# Mutating a minibinder against a winged helix-turn-helix regulator

A tyrosine, the first of two side by side in a loop, marked the binding site on the target, a winged helix-turn-helix transcriptional regulator from Bacillota. All structures and outcomes described here were computed predictions, and none came from an assay.

Target sequence: MAELLEVLRSLADETRYKLIKLLLQYDYCVSALAKKLNISESAVSQQLKVLRQAGLIKGDKRGYYTHYYVERQLLQQAAQDLEQLAHLAPRSTACPHPNKGSCRCERREKDE

Starting binder, 84 residues: GPDAYQIIHMVDKELYILMKEKGEKDFEKALIEALEKYYNVDEELKELVKEQNKKLLKLPEEERNKFRGQTMDKVMEYMERKMQ

Structure prediction before any mutation:
Amino acid sequence: MAELLEVLRSLADETRYKLIKLLLQYDYCVSALAKKLNISESAVSQQLKVLRQAGLIKGDKRGYYTHYYVERQLLQQAAQDLEQLAHLAPRSTACPHPNKGSCRCERREKDE
Amino acid sequence: GPDAYQIIHMVDKELYILMKEKGEKDFEKALIEALEKYYNVDEELKELVKEQNKKLLKLPEEERNKFRGQTMDKVMEYMERKMQ
Repeated sequence: MAELLEVLRSLADETRYKLIKLLLQYDYCVSALAKKLNISESAVSQQLKVLRQAGLIKGDKRGYYTHYYVERQLLQQAAQDLEQLAHLAPRSTACPHPNKGSCRCERREKDE
Repeated sequence: GPDAYQIIHMVDKELYILMKEKGEKDFEKALIEALEKYYNVDEELKELVKEQNKKLLKLPEEERNKFRGQTMDKVMEYMERKMQ
């Protein structure tokens, strides 16, 4: 669960979301990303750092430019986790202790 | 089609293979070979690479890798101007 939240926090930014979209479509260097987004290379590098720390991208420094790749499996896992969350069954309004008649349920089952 | 930034990115990957994995020692030869895979290299660009390589060979070994990187930037800028 902490992994999902880290991925979601890394994507909860317009610039970082746009960076992921670009890197999913093409292999871009920092200079190209900066030009496409109309921001400085320093700003791109700072945002790529956040994405890298979340594990959503990796940098390959073989060569004279760093080549960035999106970890699609991590993104796919986050999507699956969100889908499961969206399908959580509603909790019954009935008491989970069927023989009590006037039962009041104060404990939440999902605390576990 | 790919822009100059995408082309130099692909050239960089190919250049790494030629020099580091296949053992090519001649930077000018490797760079031209890598460029020709992705770009229609004209005589002006060949001359740019040749002149940069002449400067490279006059540098101390420890300065050469940085200069090769600067050459990659110059090649990208050339292609960007031609592709406008």

That tyrosine, target Y64, lay with Y65 against binder helices 1 and 4. Each candidate was made from the incumbent, the best design so far, and its mutations were kept only if it took over.

## D to H at position 12, K to I at 13, E to Y at 21

Predicted binding fell sharply with these helix 1 mutations, and no reliable pose emerged. Binder D12 had hydrogen-bonded to the backbone of target Y64 and Y65, K13 had paired with target D27, and E21 had grazed target R62. Lost polar contacts were a possible cause.

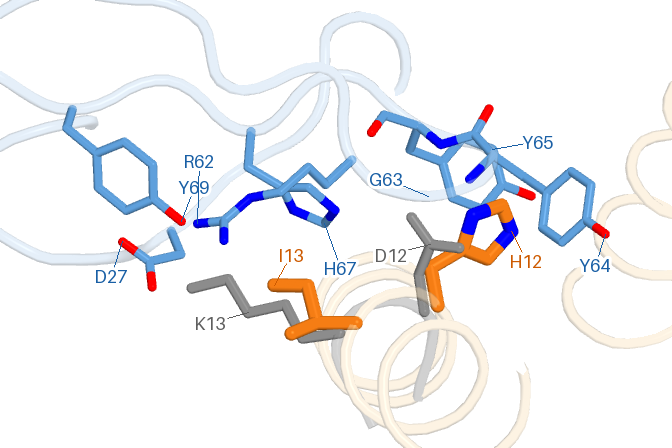
Mutations at positions 12 and 13, overlaid on the incumbent's pose, with old side chains gray, new ones orange and target residues, including D27, Y64 and Y65, blue. Dashes in these pictures mark polar contacts in a single prediction; the discussion ignores those that don't recur across predictions.

## Y to A at position 5, D to T at 12, L to Y at 15

These changes badly hurt modelled binding and left the pose uncertain. Alanine removed a ring that had rested on target S31, A32 and K35, threonine removed the carboxylate facing the tyrosine loop, and tyrosine added bulk beside target Y64.

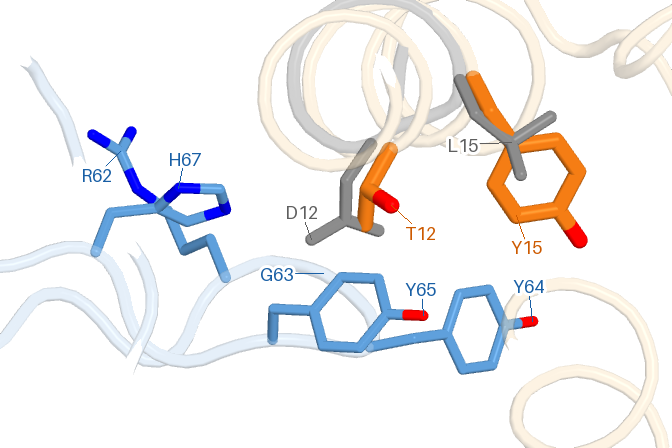
Mutations at positions 12 and 15, overlaid on the incumbent's pose near target Y64 and Y65.

## Q to N at position 6, F to A at 27, G to L at 69

A binder carrying these mutations was expected to lose affinity. The shorter N6 reached target Y26 but no longer Y28. Binder L69 met both loop tyrosines, but the salt bridge from binder E80 to target K35 disappeared.

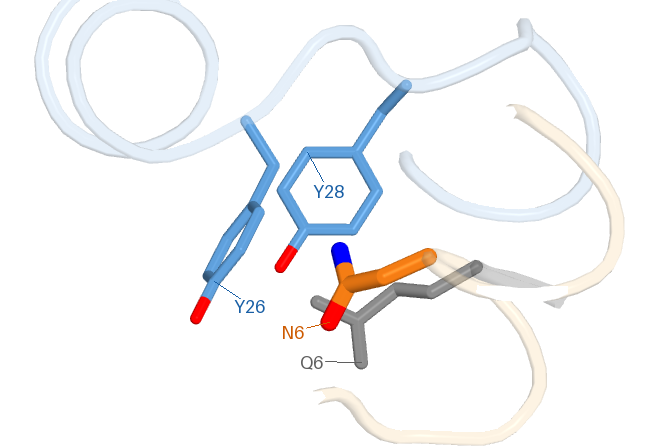
Q to N at position 6, beside target Y26 and Y28.

## Y to W at position 16, E to A at 80

With this pair in place, predicted binding was weaker. Tryptophan preserved the packing against target R62 and G63, whereas alanine could not pair with target K35, a plausible source of the loss.

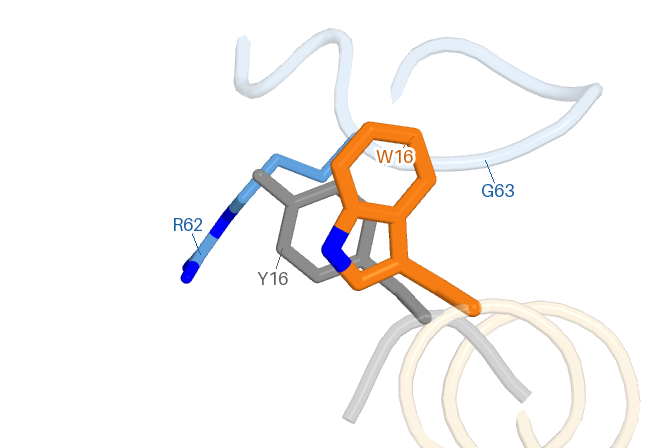
Y to W at position 16, beside target R62 and G63.

## H to S at position 9, N to L at 65

Computed binding stayed about level, so the incumbent remained. Serine gave up a hydrogen bond to target H67, and leucine traded one to Y64 for packing. New contacts, binder M10 with target Y26 and binder F27 with Y64, may have compensated.

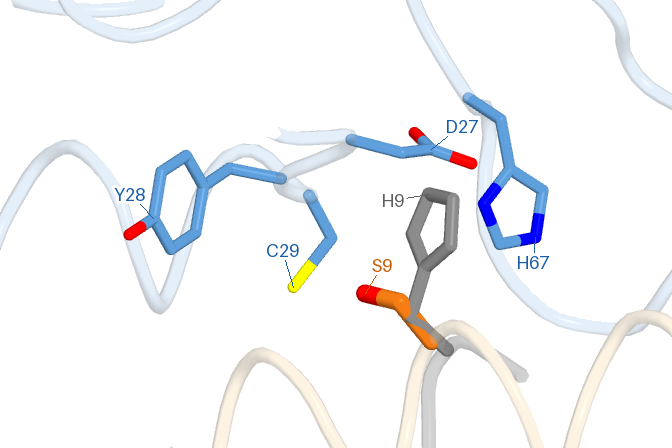
H to S at position 9, beside target D27, Y28 and H67.

## D to T at position 3, Y to M at 5

The two changes hurt predicted binding. Neutral T3 lost the salt bridge to target K36, and M5 touched target C29 instead of S31, A32 and K35, apparently loosening the hold on that helix.

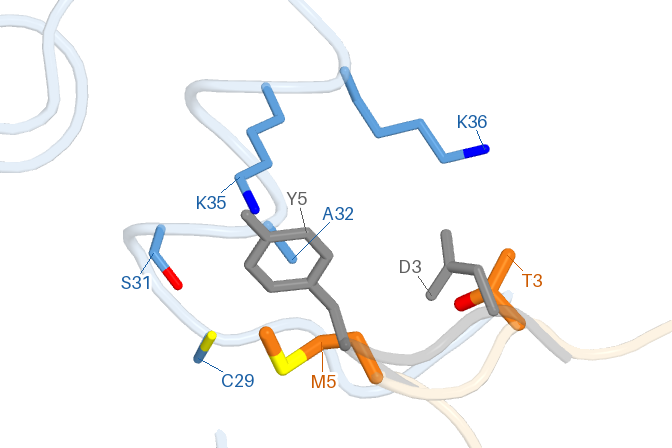
Mutations at positions 3 and 5, near target C29, K35 and K36.

## H to Y at position 9, Y to R at 16, D to E at 73

This candidate's affinity was predicted to fall. Binder H9 had hydrogen-bonded to target H67, Y16 had lain against target R62, and D73 had bonded to target Y65. The new pose was too uncertain to show what survived.

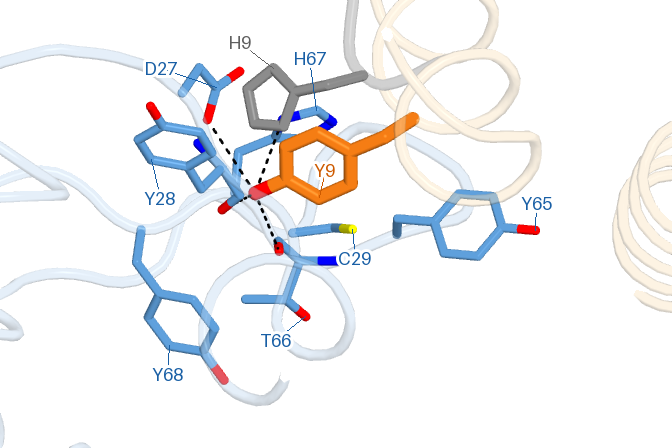
H to Y at position 9, near target D27, Y28 and H67.

## I to V at position 8, F to L at 27

With these smaller side chains, the binder was expected to bind less well. V8 still touched target Y65, but binder positions 15, 27 and 65 lost interactions with Y64, suggesting a looser fit around that ring.

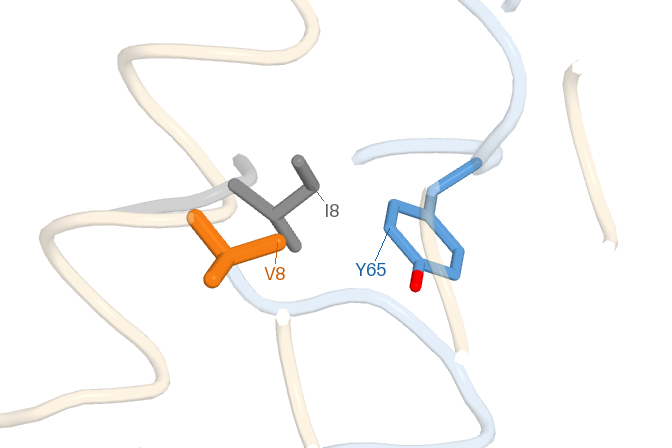
I to V at position 8, beside target Y65.

## N to V at position 65, M to K at 72

Modelled binding dropped steeply, with no dependable pose. Valine could not reproduce asparagine's hydrogen bond to target Y64, and lysine put a charge where methionine had contacted both loop tyrosines, probably an unfavorable exchange.

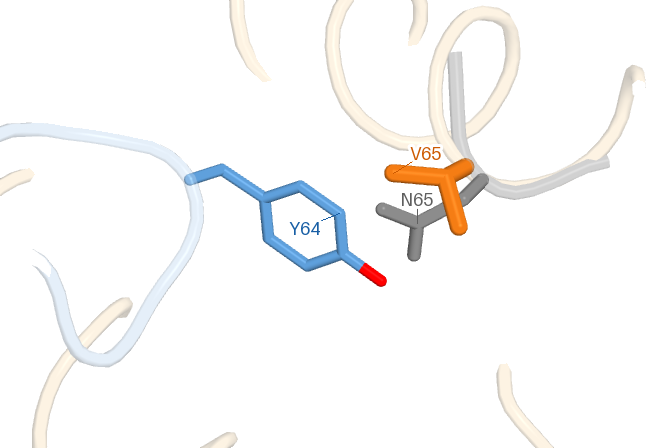
N to V at position 65, overlaid on the incumbent's pose beside target Y64.

## Q to E at position 6, G to K at 69

These changes helped predicted binding, and the candidate became the incumbent. Binder E6 kept its packing and added hydrogen bonds to target Y28 and, through backbone, Y26. On helix 4, K69 laid a long side chain against target Y64 and Y65 where glycine had offered none. Either gain could have been responsible.

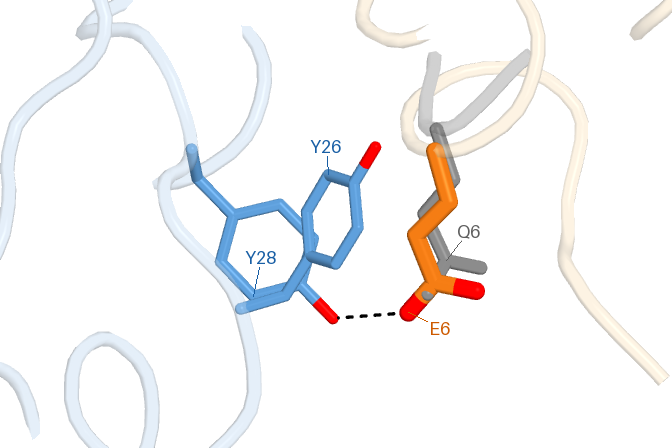
Q to E at position 6, beside target Y26 and Y28.

## I to R at position 8, D to S at 12, Y to F at 16

A binder with these mutations was expected to lose much affinity, and it could not be placed reliably. Arginine brought charge to a hydrophobic contact with target Y65, while serine may have been too short to replace aspartate's hydrogen bonds.

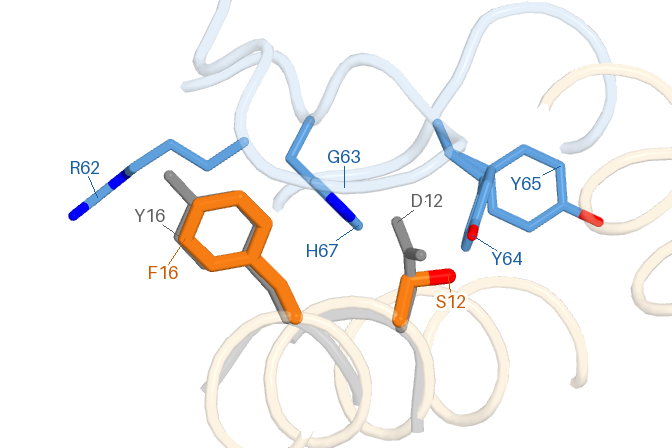
Mutations at positions 12 and 16, overlaid on the incumbent's pose near target R62, Y64 and Y65.

## H to K at position 9, N to K at 65

With both lysines present, computed binding was weaker. Binder K9 gained a salt bridge to target D27 but left Y28, and K65, like asparagine, only brushed Y64. The contacts did not clearly explain the decline.

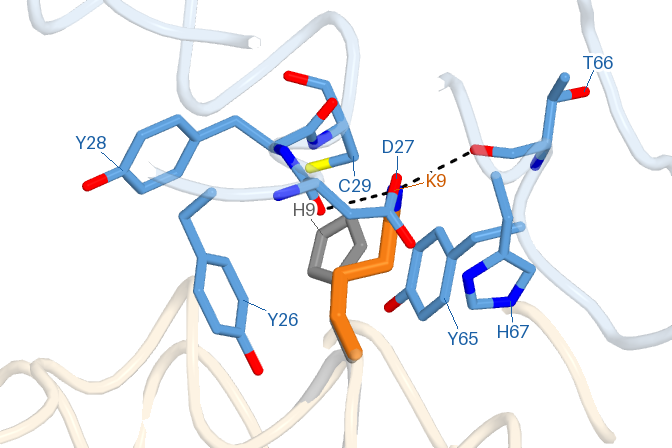
H to K at position 9, near target D27, Y28 and H67.

## F to L at position 27, N to Y at 65, E to H at 80

Predicted binding went down. The new tyrosine met target Y64, but binder positions 27 and 69 lost that ring, perhaps a poor trade. Binder E77 took over the salt bridge to target K35 from position 80.

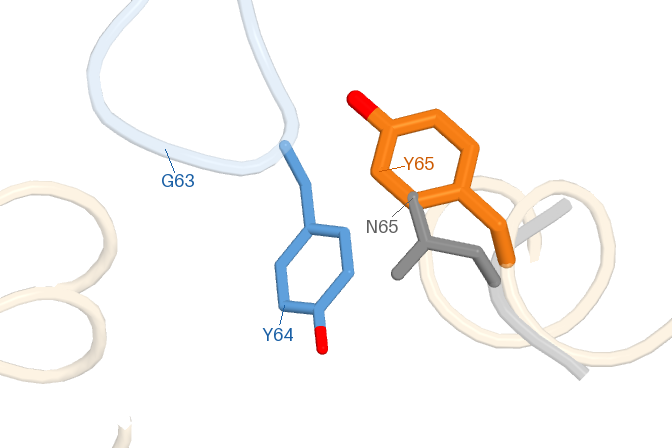
N to Y at position 65 beside target Y64, with the incumbent overlaid on the new pose.

## D to E at position 3, K to R at 13, Y to F at 16

These conservative changes severely hurt modelled binding. E3 lost the salt bridge to target K36, yet R13 paired with target D27 and D60, and F16 kept its packing. The contacts left the size of the loss unexplained.

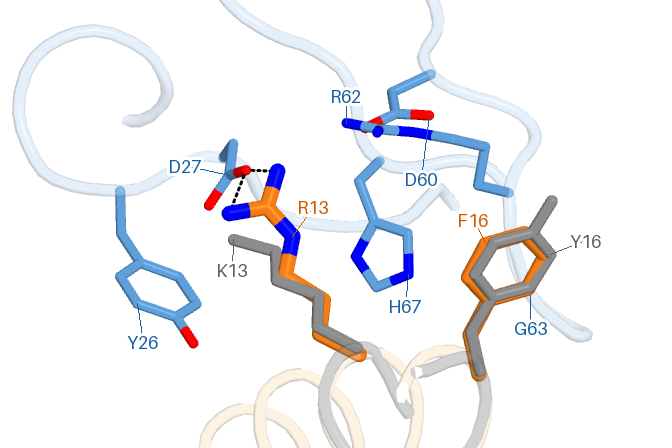
Mutations at positions 13 and 16, near target D27, D60 and R62.

## Y to M at position 5, E to I at 6, N to L at 65

This candidate's affinity was expected to fall greatly. Binder M5 retained its packing and L65 rested on target Y64, but I6 lost the hydrogen bonds to target Y26 and Y28, the likeliest cause.

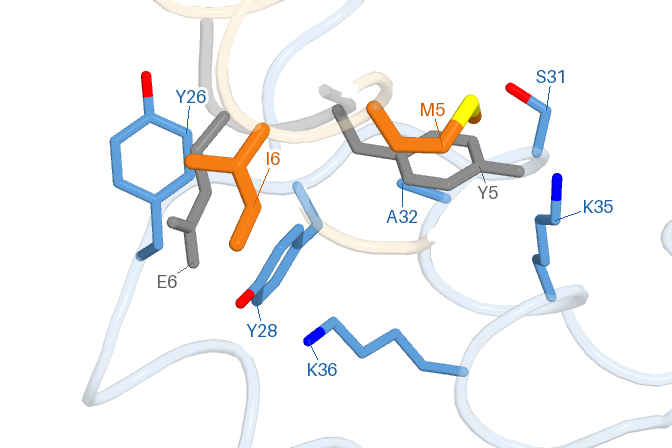
Mutations at positions 5 and 6, near target Y26, Y28 and K35.

## K to I at position 13, N to G at 40, Q to E at 52

With these in place, predicted binding improved, and all three were carried forward. Binder I13 gave up the salt bridge to target D27 and leaned on R62, possibly on its aliphatic stem, while binder H9 gained hydrogen bonds to target D27 and H67. G40, in a loop, and E52, in helix 3, made no lasting target contact but could have acted indirectly.

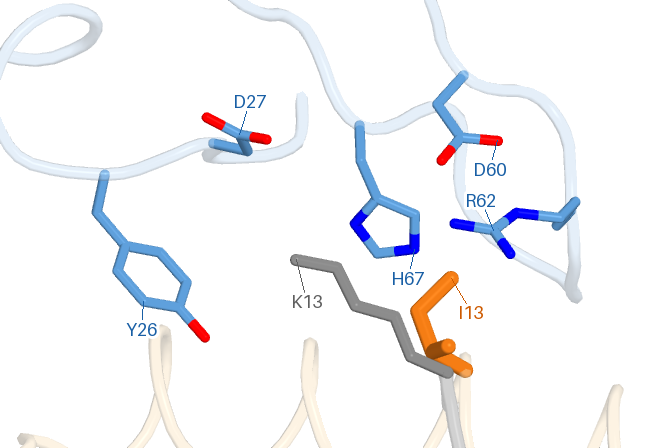
K to I at position 13, near target D27, R62 and H67.

## E to S at position 6, H to R at 9, E to K at 80

Computed binding fell heavily. Serine lost the hydrogen bonds to target Y26 and Y28, and arginine exchanged its hydrogen bonds for a salt bridge to target D27. Binder K80 may also have been repelled by target K35.

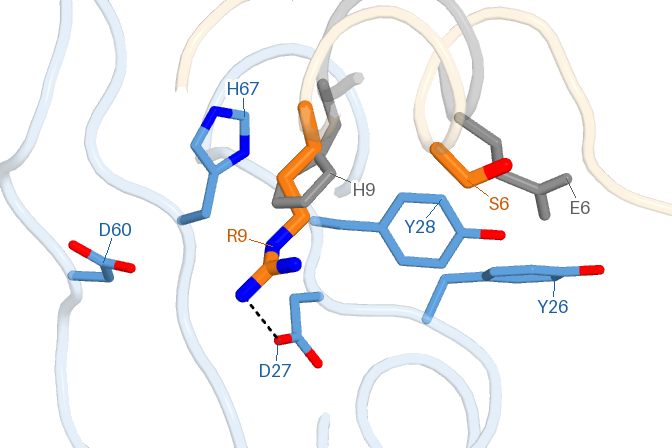
Mutations at positions 6 and 9, near target Y26, D27 and Y28.

## I to E at position 17, N to E at 65, R to K at 68

These changes helped modelled binding and gave a new incumbent. Binder E65 packed against and hydrogen-bonded to target Y64, which asparagine had only grazed; a carboxylate is a good partner for a tyrosine hydroxyl. K68 kept arginine's packing on Y64, and E17 made no steady contact. No mutation's share was isolated.

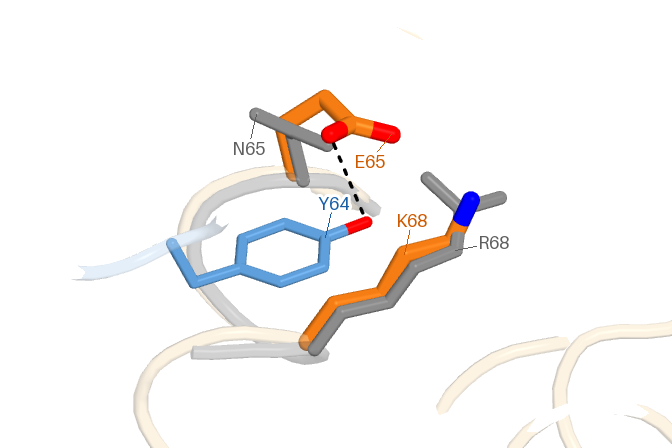
Mutations at positions 65 and 68, beside target Y64.

## The final design and what the target favored

The last incumbent was the best overall, predicted to bind far better than the starting design and with a confidently modelled interface. Its new residues were E6, I13, E17, G40, E52, E65, K68 and K69.

Final sequence: GPDAYEIIHMVDIELYELMKEKGEKDFEKALIEALEKYYGVDEELKELVKEENKKLLKLPEEEREKFKKQTMDKVMEYMERKMQ

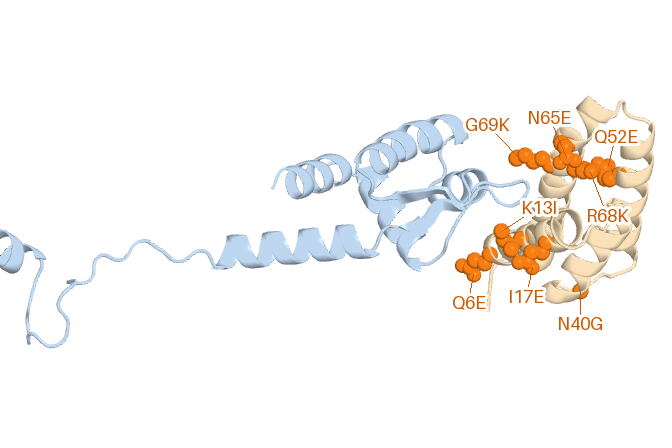
The final complex, with the target pale blue, the binder pale orange and the mutated side chains as orange spheres.

Because mutations always came in groups, the preferences at single positions were inferred. The predictions favored surrounding target Y64 and Y65 with hydrophobic binder residues I8, L15, M72 and M76 and the long chains of K68 and K69. Carboxylates at binder positions 12, 65 and 73 supplied hydrogen bonds to that loop.

Elsewhere they favored glutamate at 6 for target Y26 and Y28, isoleucine at 13 and tyrosine at 16 against target R62, and tyrosine at 5 with acidic residues at 3 and 80 near target K35 and K36. Histidine remained at 9, although a candidate with serine held level.

The predictions disfavored candidates that replaced binder D12, shrank F27, or put positive charge at 8, 9, 72 or 80. An added salt bridge was not enough to rescue a candidate, whereas two of the three predicted improvements brought new packing and hydrogen bonds to the target's tyrosines.